Client: The target is a thioesterase domain-containing protein from Lactobacillaceae, possibly just one domain of it: MTVAKFLHLNAEILTAELVTVTLPITAQTKQPYGVVHGGINALIAEEAASLGANEALKAAGRLDEVAVGVDIQTHHLASVTQGVLEGRATPIKIGGRIQTWQVTIREMITDTETAFSTVTLTSMSRPK

The starting nanobody, numbered sequentially along the chain, is: QVQLQESGGGLVQAGGSLRLSCAASGTGYIIKVMGWYRQAPGKERELVAGIQTILIGSYADSVKGRFTISRDNAKNTVYLQMNSLKPEDTAVYYCAVNARRRSDPYRTYNYWGQGTQVTVSS

Backbone model:
Amino acid sequence: MTVAKFLHLNAEILTAELVTVTLPITAQTKQPYGVVHGGINALIAEEAASLGANEALKAAGRLDEVAVGVDIQTHHLASVTQGVLEGRATPIKIGGRIQTWQVTIREMITDTETAFSTVTLTSMSRPK
Amino acid sequence: QVQLQESGGGLVQAGGSLRLSCAASGTGYIIKVMGWYRQAPGKERELVAGIQTILIGSYADSVKGRFTISRDNAKNTVYLQMNSLKPEDTAVYYCAVNARRRSDPYRTYNYWGQGTQVTVSS
């Protein structure tokens, strides 16, 4: 079982220009005080950016490569306790070896922005 | 645009049950998240429960274990089964949806129902 399956991450839009992933807020996503754990924002951001970076590699015909995360910066903006989070990832720069993506995370019905992230990824050869 | 049809509110004694329903319609729209909010007199509107297409519900702590949200994706209809009702559950309950146009992956919209009164007498 992957972390994405365990937390019910779902990619709804998946392209090299835009990725959206959703995550329902449940007990598994909360810290002991009842708000969503801040690390969940970072997890959504890395998943969305990684999916987008791999789409960019595919679009460039680089089918034997995968994107791996190098760095993530997450700015936590608001707390939420229920609902559905959505991360929206868009590219900042798609270079030859380094990609930089930005991700906004928000609760979908209240439109509360919970975080903003930047994610840096590098490409590496897919294992045989 | 998306139109919402709510039903199922009313007056019930404490300890009783009610079932709310809300059907969403809108040609050319994809309904992403459906949910229920409530607003008691003099209070701010609060999220009660939400559910996305993968049918995993999220609940406010005050209703967890008593309320169950469910969704029929084929009919774009959301339900709220409210059991063990308490006087503090008295409020206007609003259906809410987040949707996007099928032709536009970048923009989403929130739509709200007209509200249905739920009154729980002691």
């Amino acid at each position: 079982m992957t972390v994405a399956k365990f937390l019910h991450l779902n990619a709804e839009i998946l392209t090299a220009e835009l990725v959206t992933v959703t995550l329902p807020i449940t007990a598994q996503t909360k810290q002991p005080y009842g708000v969503v754990h801040g690390g969940i924002n970072a997890l959504i951001a890395e998943e969305a950016a990684s999916l987008g970076a791999n789409e960019a590699l595919k679009a460039a015909g680089r089918l034997d490569e995968v994107a791996v995360g190098v760095d993530i910066q997450t700015h936590h903006l608001a707390s939420v306790t229920q609902g559905v989070l959505e991360g929206r990832a868009t590219p900042i720069k798609i270079g030859g070896r380094i990609q930089t993506w930005q991700v906004t995370i928000r609760e979908m019905i209240t439109d509360t922005e919970t975080a903003f992230s930047t994610v840096t990824l590098t490409s590496m050869s897919r294992p045989k | 645009q998306v139109q919402l049809q709510e039903s199922g509110g009313g007056l019930v004694q404490a300890g009783g049950s009610l079932r709310l329903s809300c059907a969403a319609s809108g040609t050319g729209y994809i309904i992403k998240v459906m949910g229920w909010y409530r607003q008691a007199p003099g209070k701010e509107r609060e999220l009660v429960a939400g559910i996305q297409t993968i049918l995993i519900g999220s609940y406010a702590d005050s209703v967890k274990g008593r309320f169950t949200i469910s969704r029929d994706n084929a009919k774009n209809t959301v339900y709220l089964q409210m059991n063990s009702l308490k006087p503090e559950d008295t409020a206007v309950y609003y259906c809410a949806v987040n949707a996007r146009r099928r032709s536009d992956p970048y923009r989403t919209y929130n739509y709200w129902g007209q509200g249905t009164q739920v009154t729980v007498s002691s």

Consultant: All the structures and binding outcomes here come from computation, not from experiment.

Client: What does Gly57Ile do in the nanobody's CDR2?

Consultant: The starting design has no reliable placement on the target, so Gly57 has no contacts I can name. With isoleucine, the design is predicted to bind worse. Its placement stays uncertain, leaving no structural explanation.

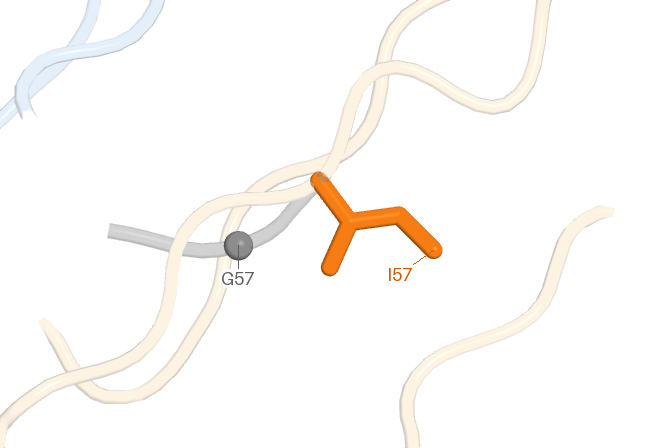
Gly57Ile, with no target residue near enough to draw; close-ups show the old side chain in gray, the new one in orange and target residues in blue. Only one of the repeated predictions is pictured each time, with dashes for its possible hydrogen bonds; the text counts only contacts that most of the models share.

Client: And Ser58Glu, one position along?

Consultant: Ser58 likewise has no established partner. Computed binding goes down. Glutamate adds length and a negative charge, but without a trustworthy pose I cannot say which matters.

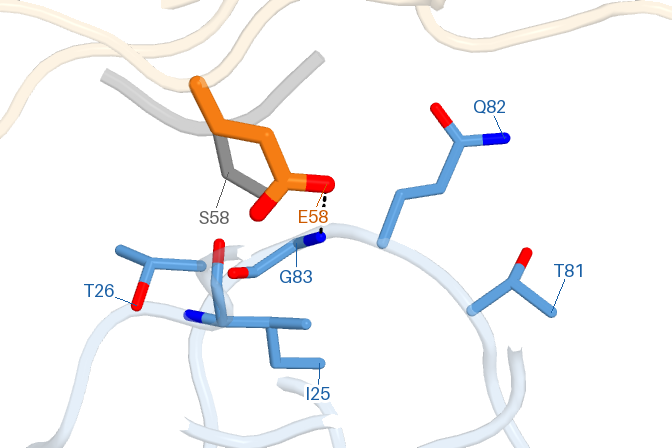
Ser58Glu, with target residues Ile25, Thr26, Thr81, Gln82 and Gly83.

Client: How about Val33Pro in CDR1?

Consultant: What Val33 touches in the starting design is unknown. The substitution is predicted to be damaging, and the docking remains unsettled. Proline removes a backbone hydrogen-bond donor and restricts the chain, which this position may tolerate poorly.

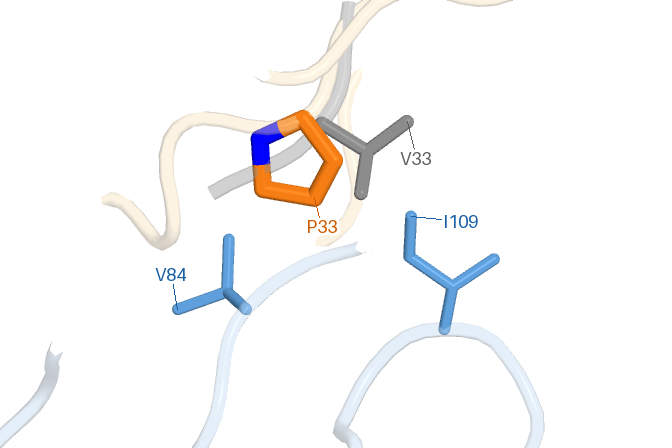
Val33Pro, with the old binder laid onto the new pose and target Val84 and Ile109 shown.

Client: What happens with Tyr106Ile in CDR3?

Consultant: No contacts can be assigned to Tyr106 here. Predicted affinity falls when its aromatic ring and hydroxyl give way to a branched hydrocarbon. The complex is still too uncertain to show why.

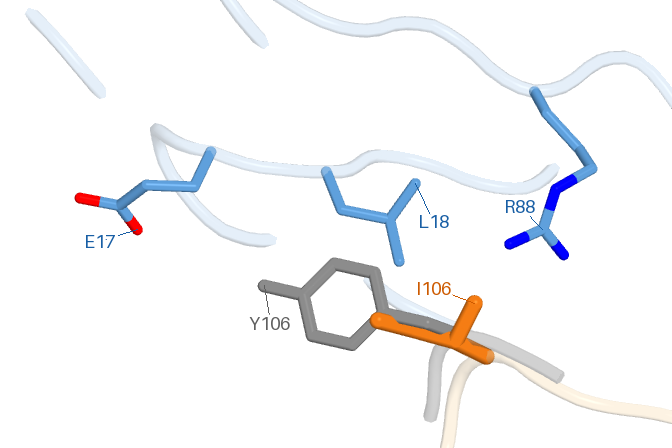
Tyr106Ile, with target Glu17, Leu18 and Arg88.

Client: Suppose we use Gly57Ser.

Consultant: Again we begin from a glycine with no known partner. The modelled interface deteriorates, and no dependable pose appears. Since a small polar residue and a larger hydrophobic one both lose, the loop may need glycine's backbone freedom.

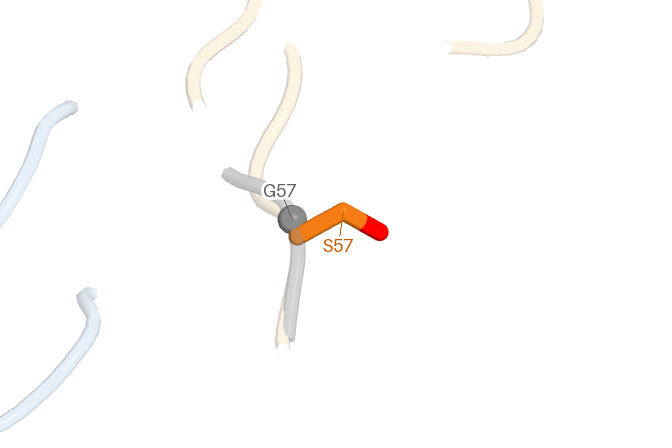
Gly57Ser, with no target residue close enough to draw.

Client: What about reversing a CDR3 charge with Arg107Asp?

Consultant: I cannot pair Arg107 with any target residue. This design is predicted to bind worse. It has no convincing placement either, so blaming a particular broken salt bridge would be guesswork.

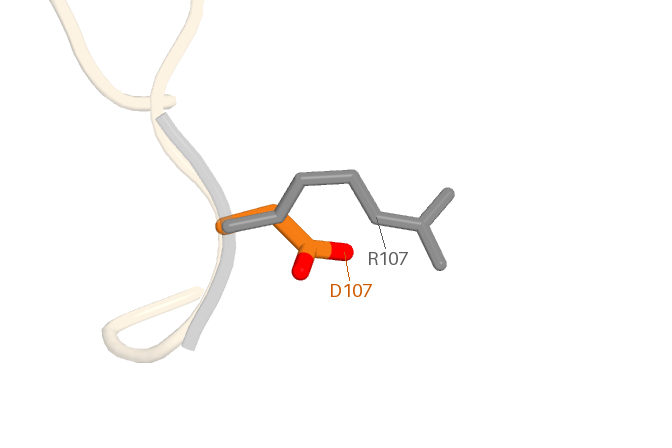
Arg107Asp, with no target residue within drawing range.

Client: How does Ile56Leu fare in CDR2?

Consultant: The contacts of Ile56 are unresolved in the starting design. With leucine, computed binding goes down and the pose stays doubtful. The two residues are isomers, so the position of the branch may matter.

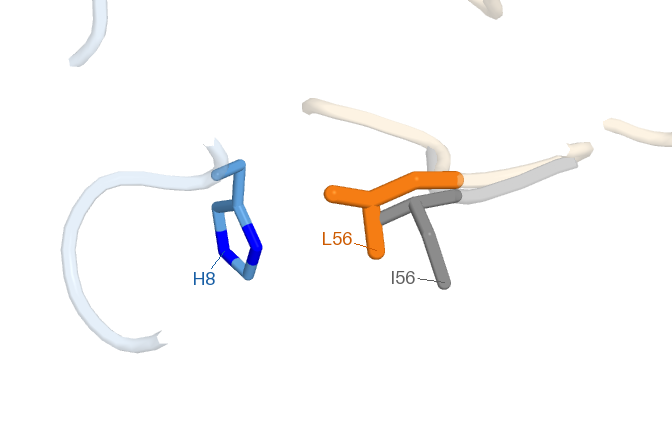
Ile56Leu, with the old binder laid onto the new pose and target His8 shown.

Client: And Arg100Pro in CDR3?

Consultant: Arg100 has no partner I can trust at this stage. Proline there is predicted to be damaging. It removes a charge and constrains the loop at once, and the still uncertain complex cannot separate those effects.

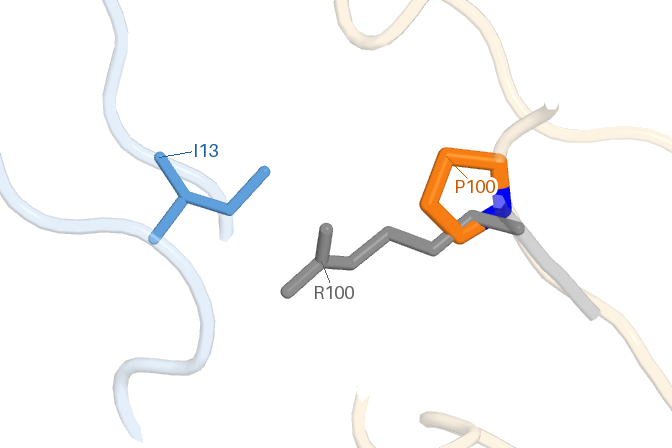
Arg100Pro, with target Ile13.

Client: What if we remove a side chain with Ser58Gly?

Consultant: The role of Ser58 is still undefined. Predicted affinity falls, with no clear docking. Both glycine and glutamate do worse than serine, which hints that a small hydroxyl is useful here.

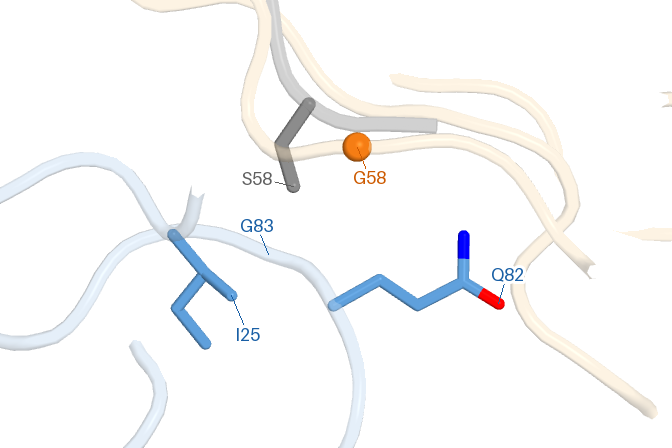
Ser58Gly, with target Ile25, Gln82 and Gly83.

Client: What does Thr108Ile do in CDR3?

Consultant: The nanobody's Thr108 has no dependable contacts to describe. The modelled interface deteriorates. Isoleucine keeps the branching and replaces the hydroxyl with hydrocarbon, but the unresolved pose offers no explanation.

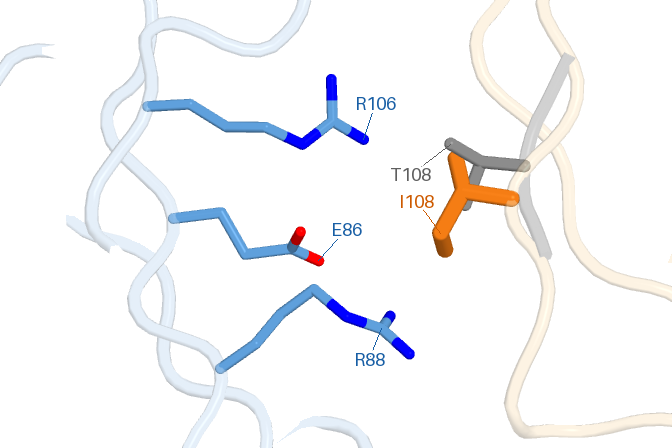
Thr108Ile, with target Glu86, Arg88 and Arg106.

Client: How about Tyr106Val?

Consultant: We start from the same unplaced CDR3 tyrosine. The design is predicted to bind worse and still lacks a reliable pose. Valine and isoleucine both branch next to the backbone and lack the ring, so either feature could be responsible.

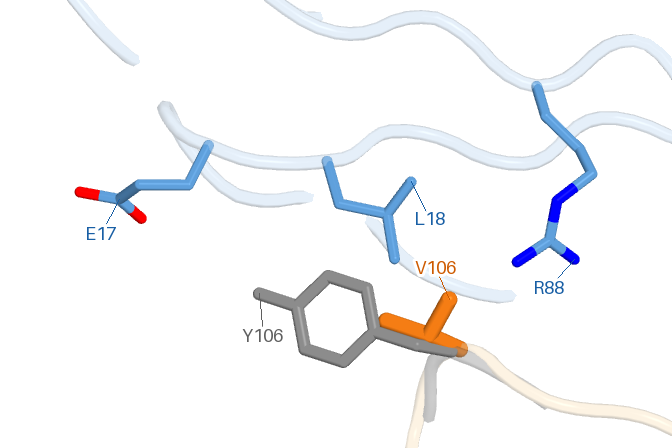
Tyr106Val, with target Glu17, Leu18 and Arg88.

Client: What happens with Gln52Pro in CDR2?

Consultant: Gln52 has no assignable contacts in the starting design. With proline, the modelled interface improves greatly, and this becomes the best design so far. The nanobody now takes a well-defined position, with Pro52 resting against the target's Pro24 and Val84. A compact, nonpolar ring probably suits that hydrophobic patch better than a flexible, polar glutamine. It may also hold CDR2 in a shape that lets its neighbors engage.

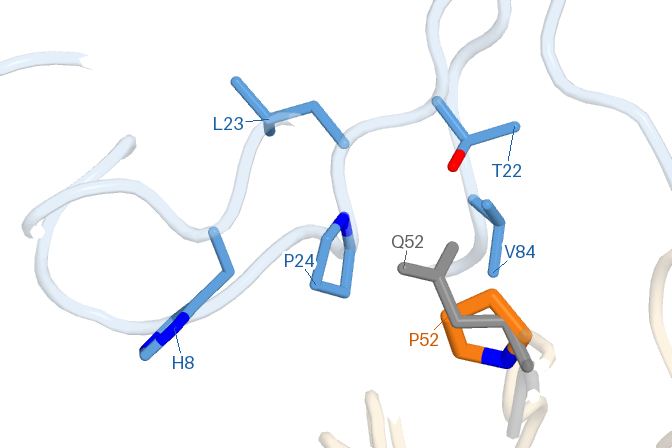
Gln52Pro, with target His8, Thr22, Leu23, Pro24 and Val84.

Client: Keeping Pro52, what does Gly50Trp do?

Consultant: Gly50, in CDR2, only grazes the target's Val84 and Ile109. Tryptophan is predicted to be damaging, so the glycine stays. The new ring does lie against Ile109, and the nanobody's Ala60 gains a backbone hydrogen bond to target Gln82. However, two framework hydrogen bonds disappear: one from Tyr37 to the backbone of target Ile109, and one from the Leu47 backbone to Gln82. The bulky ring probably displaces the framework, costing more than the added packing returns.

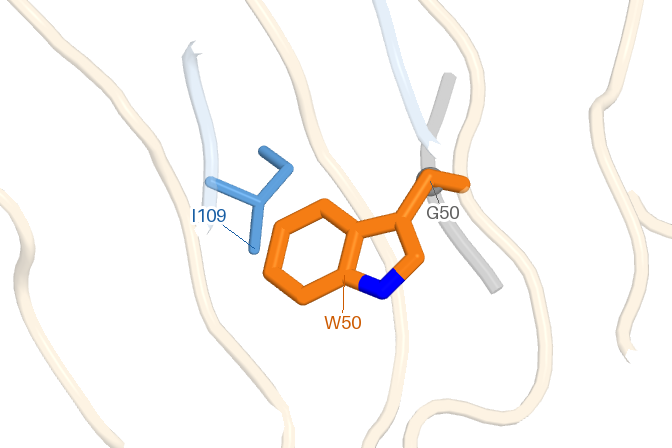
Gly50Trp, with target Ile109.

Client: And Pro52Met?

Consultant: In the best design so far, Pro52 sits against target Pro24 and Val84. Predicted affinity falls sharply with methionine. It reaches the same two residues, yet the nanobody's Tyr37 loses its hydrogen bond to the Ile109 backbone, and Leu47 loses both its backbone bond to Gln82 and its packing against Ile109. Hydrophobicity alone therefore seems insufficient. Methionine and glutamine are both long and flexible, which suggests that proline's compactness or rigidity helps seat the rest of the nanobody.

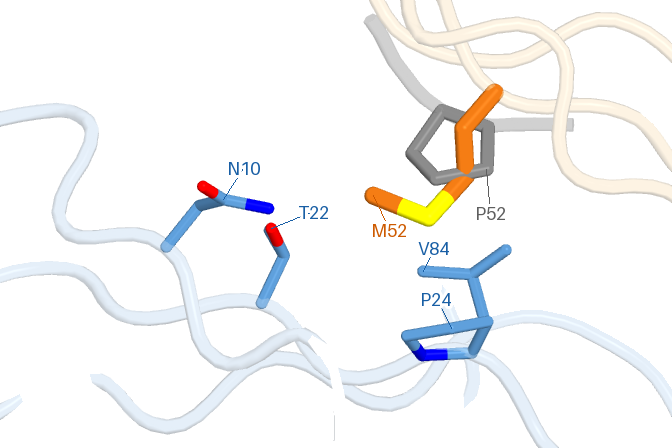
Pro52Met, with target Asn10, Thr22, Pro24 and Val84.

Client: What about Ser58Asp on the Pro52 design?

Consultant: Here Ser58 nestles against target Ile25 and Gly83 and hydrogen-bonds to the backbone of both. Computed binding goes down steeply, and the nanobody no longer has a credible pose. Serine's small hydroxyl can both donate and accept hydrogen bonds, whereas aspartate brings a charged group that normally only accepts them. Needing that hydroxyl in a tight space would also fit the glutamate and glycine results, although those come from designs with uncertain placement.

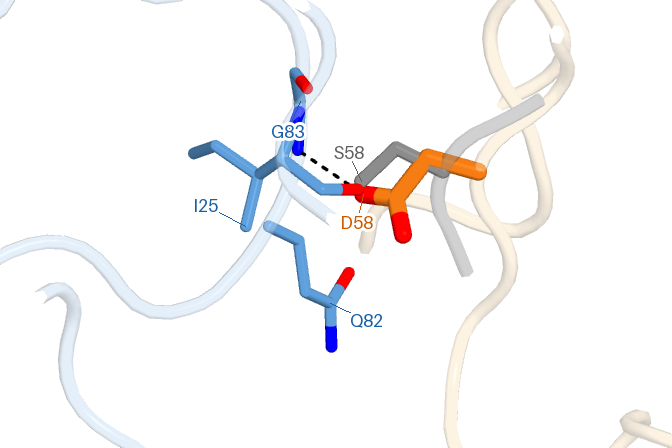
Ser58Asp, with target Ile25, Gln82 and Gly83.

Client: How does Val33Ala fare alongside Pro52?

Consultant: Val33 in CDR1 lies against the target's Val84, Met108 and Ile109. Alanine is predicted to be advantageous, making this the best design so far. Ala33 touches only Met108, and the nanobody's Tyr37 stops packing against Ile109. In exchange, Asn110 in CDR3 gains hydrogen bonds to the backbone of target Met108 and Ile109, and framework Ala60 settles against Gln82. The smaller side chain probably lets the surfaces fit together better. Unlike the proline tried here, alanine also keeps an ordinary backbone.

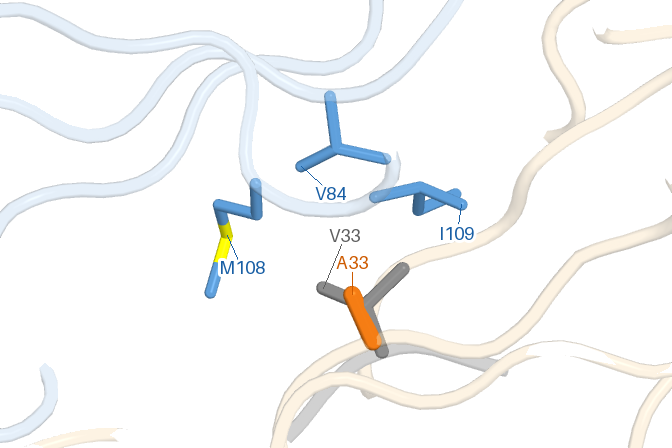
Val33Ala, with target Val84, Met108 and Ile109.

Client: With Ala33 and Pro52 in place, what does Tyr59Leu do?

Consultant: Tyr59, in CDR2, just brushes target Lys30 and Gln82. The substitution is predicted to be tolerated, with essentially no change, so the best design so far keeps its tyrosine. Leucine makes the same faint contacts, suggesting that this side chain contributes little to the interface.

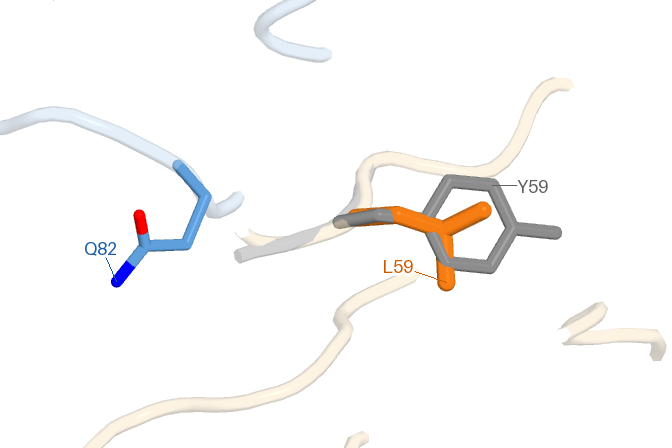
Tyr59Leu, with target Gln82.

Client: And Ile56Asn?

Consultant: Ile56 in CDR2 now presses against target His8 and Pro24. With asparagine, the design is predicted to bind far worse, and its placement becomes unreliable. A polar amide is probably a poor replacement for hydrocarbon against those rings. Leucine also does worse in the starting design, so shape may count as well as hydrophobicity.

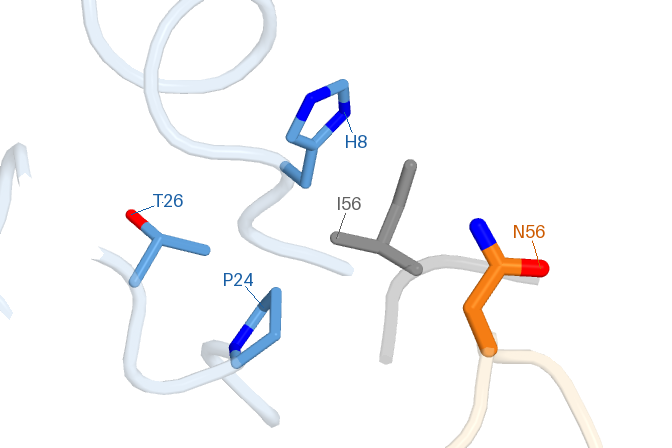
Ile56Asn, with target His8, Pro24 and Thr26.

Client: Which design is best overall?

Consultant: Val33Ala/Gln52Pro, which has a confidently modelled interface and is predicted to bind far better than the start. Its sequence is: QVQLQESGGGLVQAGGSLRLSCAASGTGYIIKAMGWYRQAPGKERELVAGIPTILIGSYADSVKGRFTISRDNAKNTVYLQMNSLKPEDTAVYYCAVNARRRSDPYRTYNYWGQGTQVTVSS

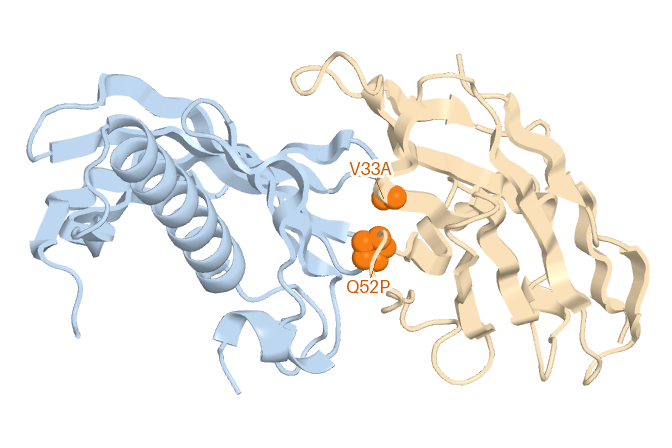
The whole final complex, with the target in pale blue, the binder in pale orange and the side chains of Val33Ala/Gln52Pro as orange spheres.

Client: So what does this target want from a binder?

Consultant: The predictions favor a close fit to a surface made mostly of strands and loops. In CDR2, they favor a compact, rigid proline at 52 against target Pro24 and Val84, isoleucine at 56 against His8 and Pro24, and serine at 58 bonding to the backbone of Ile25 and Gly83. The nanobody's Ile54 also covers His8, Asn10 and Pro24, though it is never varied.

Around the target's loop from Met108 to Thr110, they favor small residues, alanine at 33 and glycine at 50. These seem to leave room for the nanobody's Tyr37, Asn98 and Asn110 to hydrogen-bond to the loop's backbone, and for Leu47 to lie against the loop while bonding to target Gln82.

The final model also pairs complementary charges: nanobody Lys32 with target Glu12 and Glu86, despite the like-charged Arg88 nearby, Arg100 with Glu12, and Asp61 with Lys30. In CDR3, Pro105 and Tyr106 rest on target Leu18 and bond through their backbones to Arg88. No design tests these contacts from a reliable pose, so their individual worth is less certain.

The predictions argue against bulk at 50, long flexible side chains at 52, a polar amide at 56 and an acid at 58, and more tentatively against proline at 33 or replacing Gly57, Arg100 or Tyr106. Position 59 accepts tyrosine or leucine. Above all, they favor side chains that preserve the surrounding hydrogen bonds over those that merely add local contact.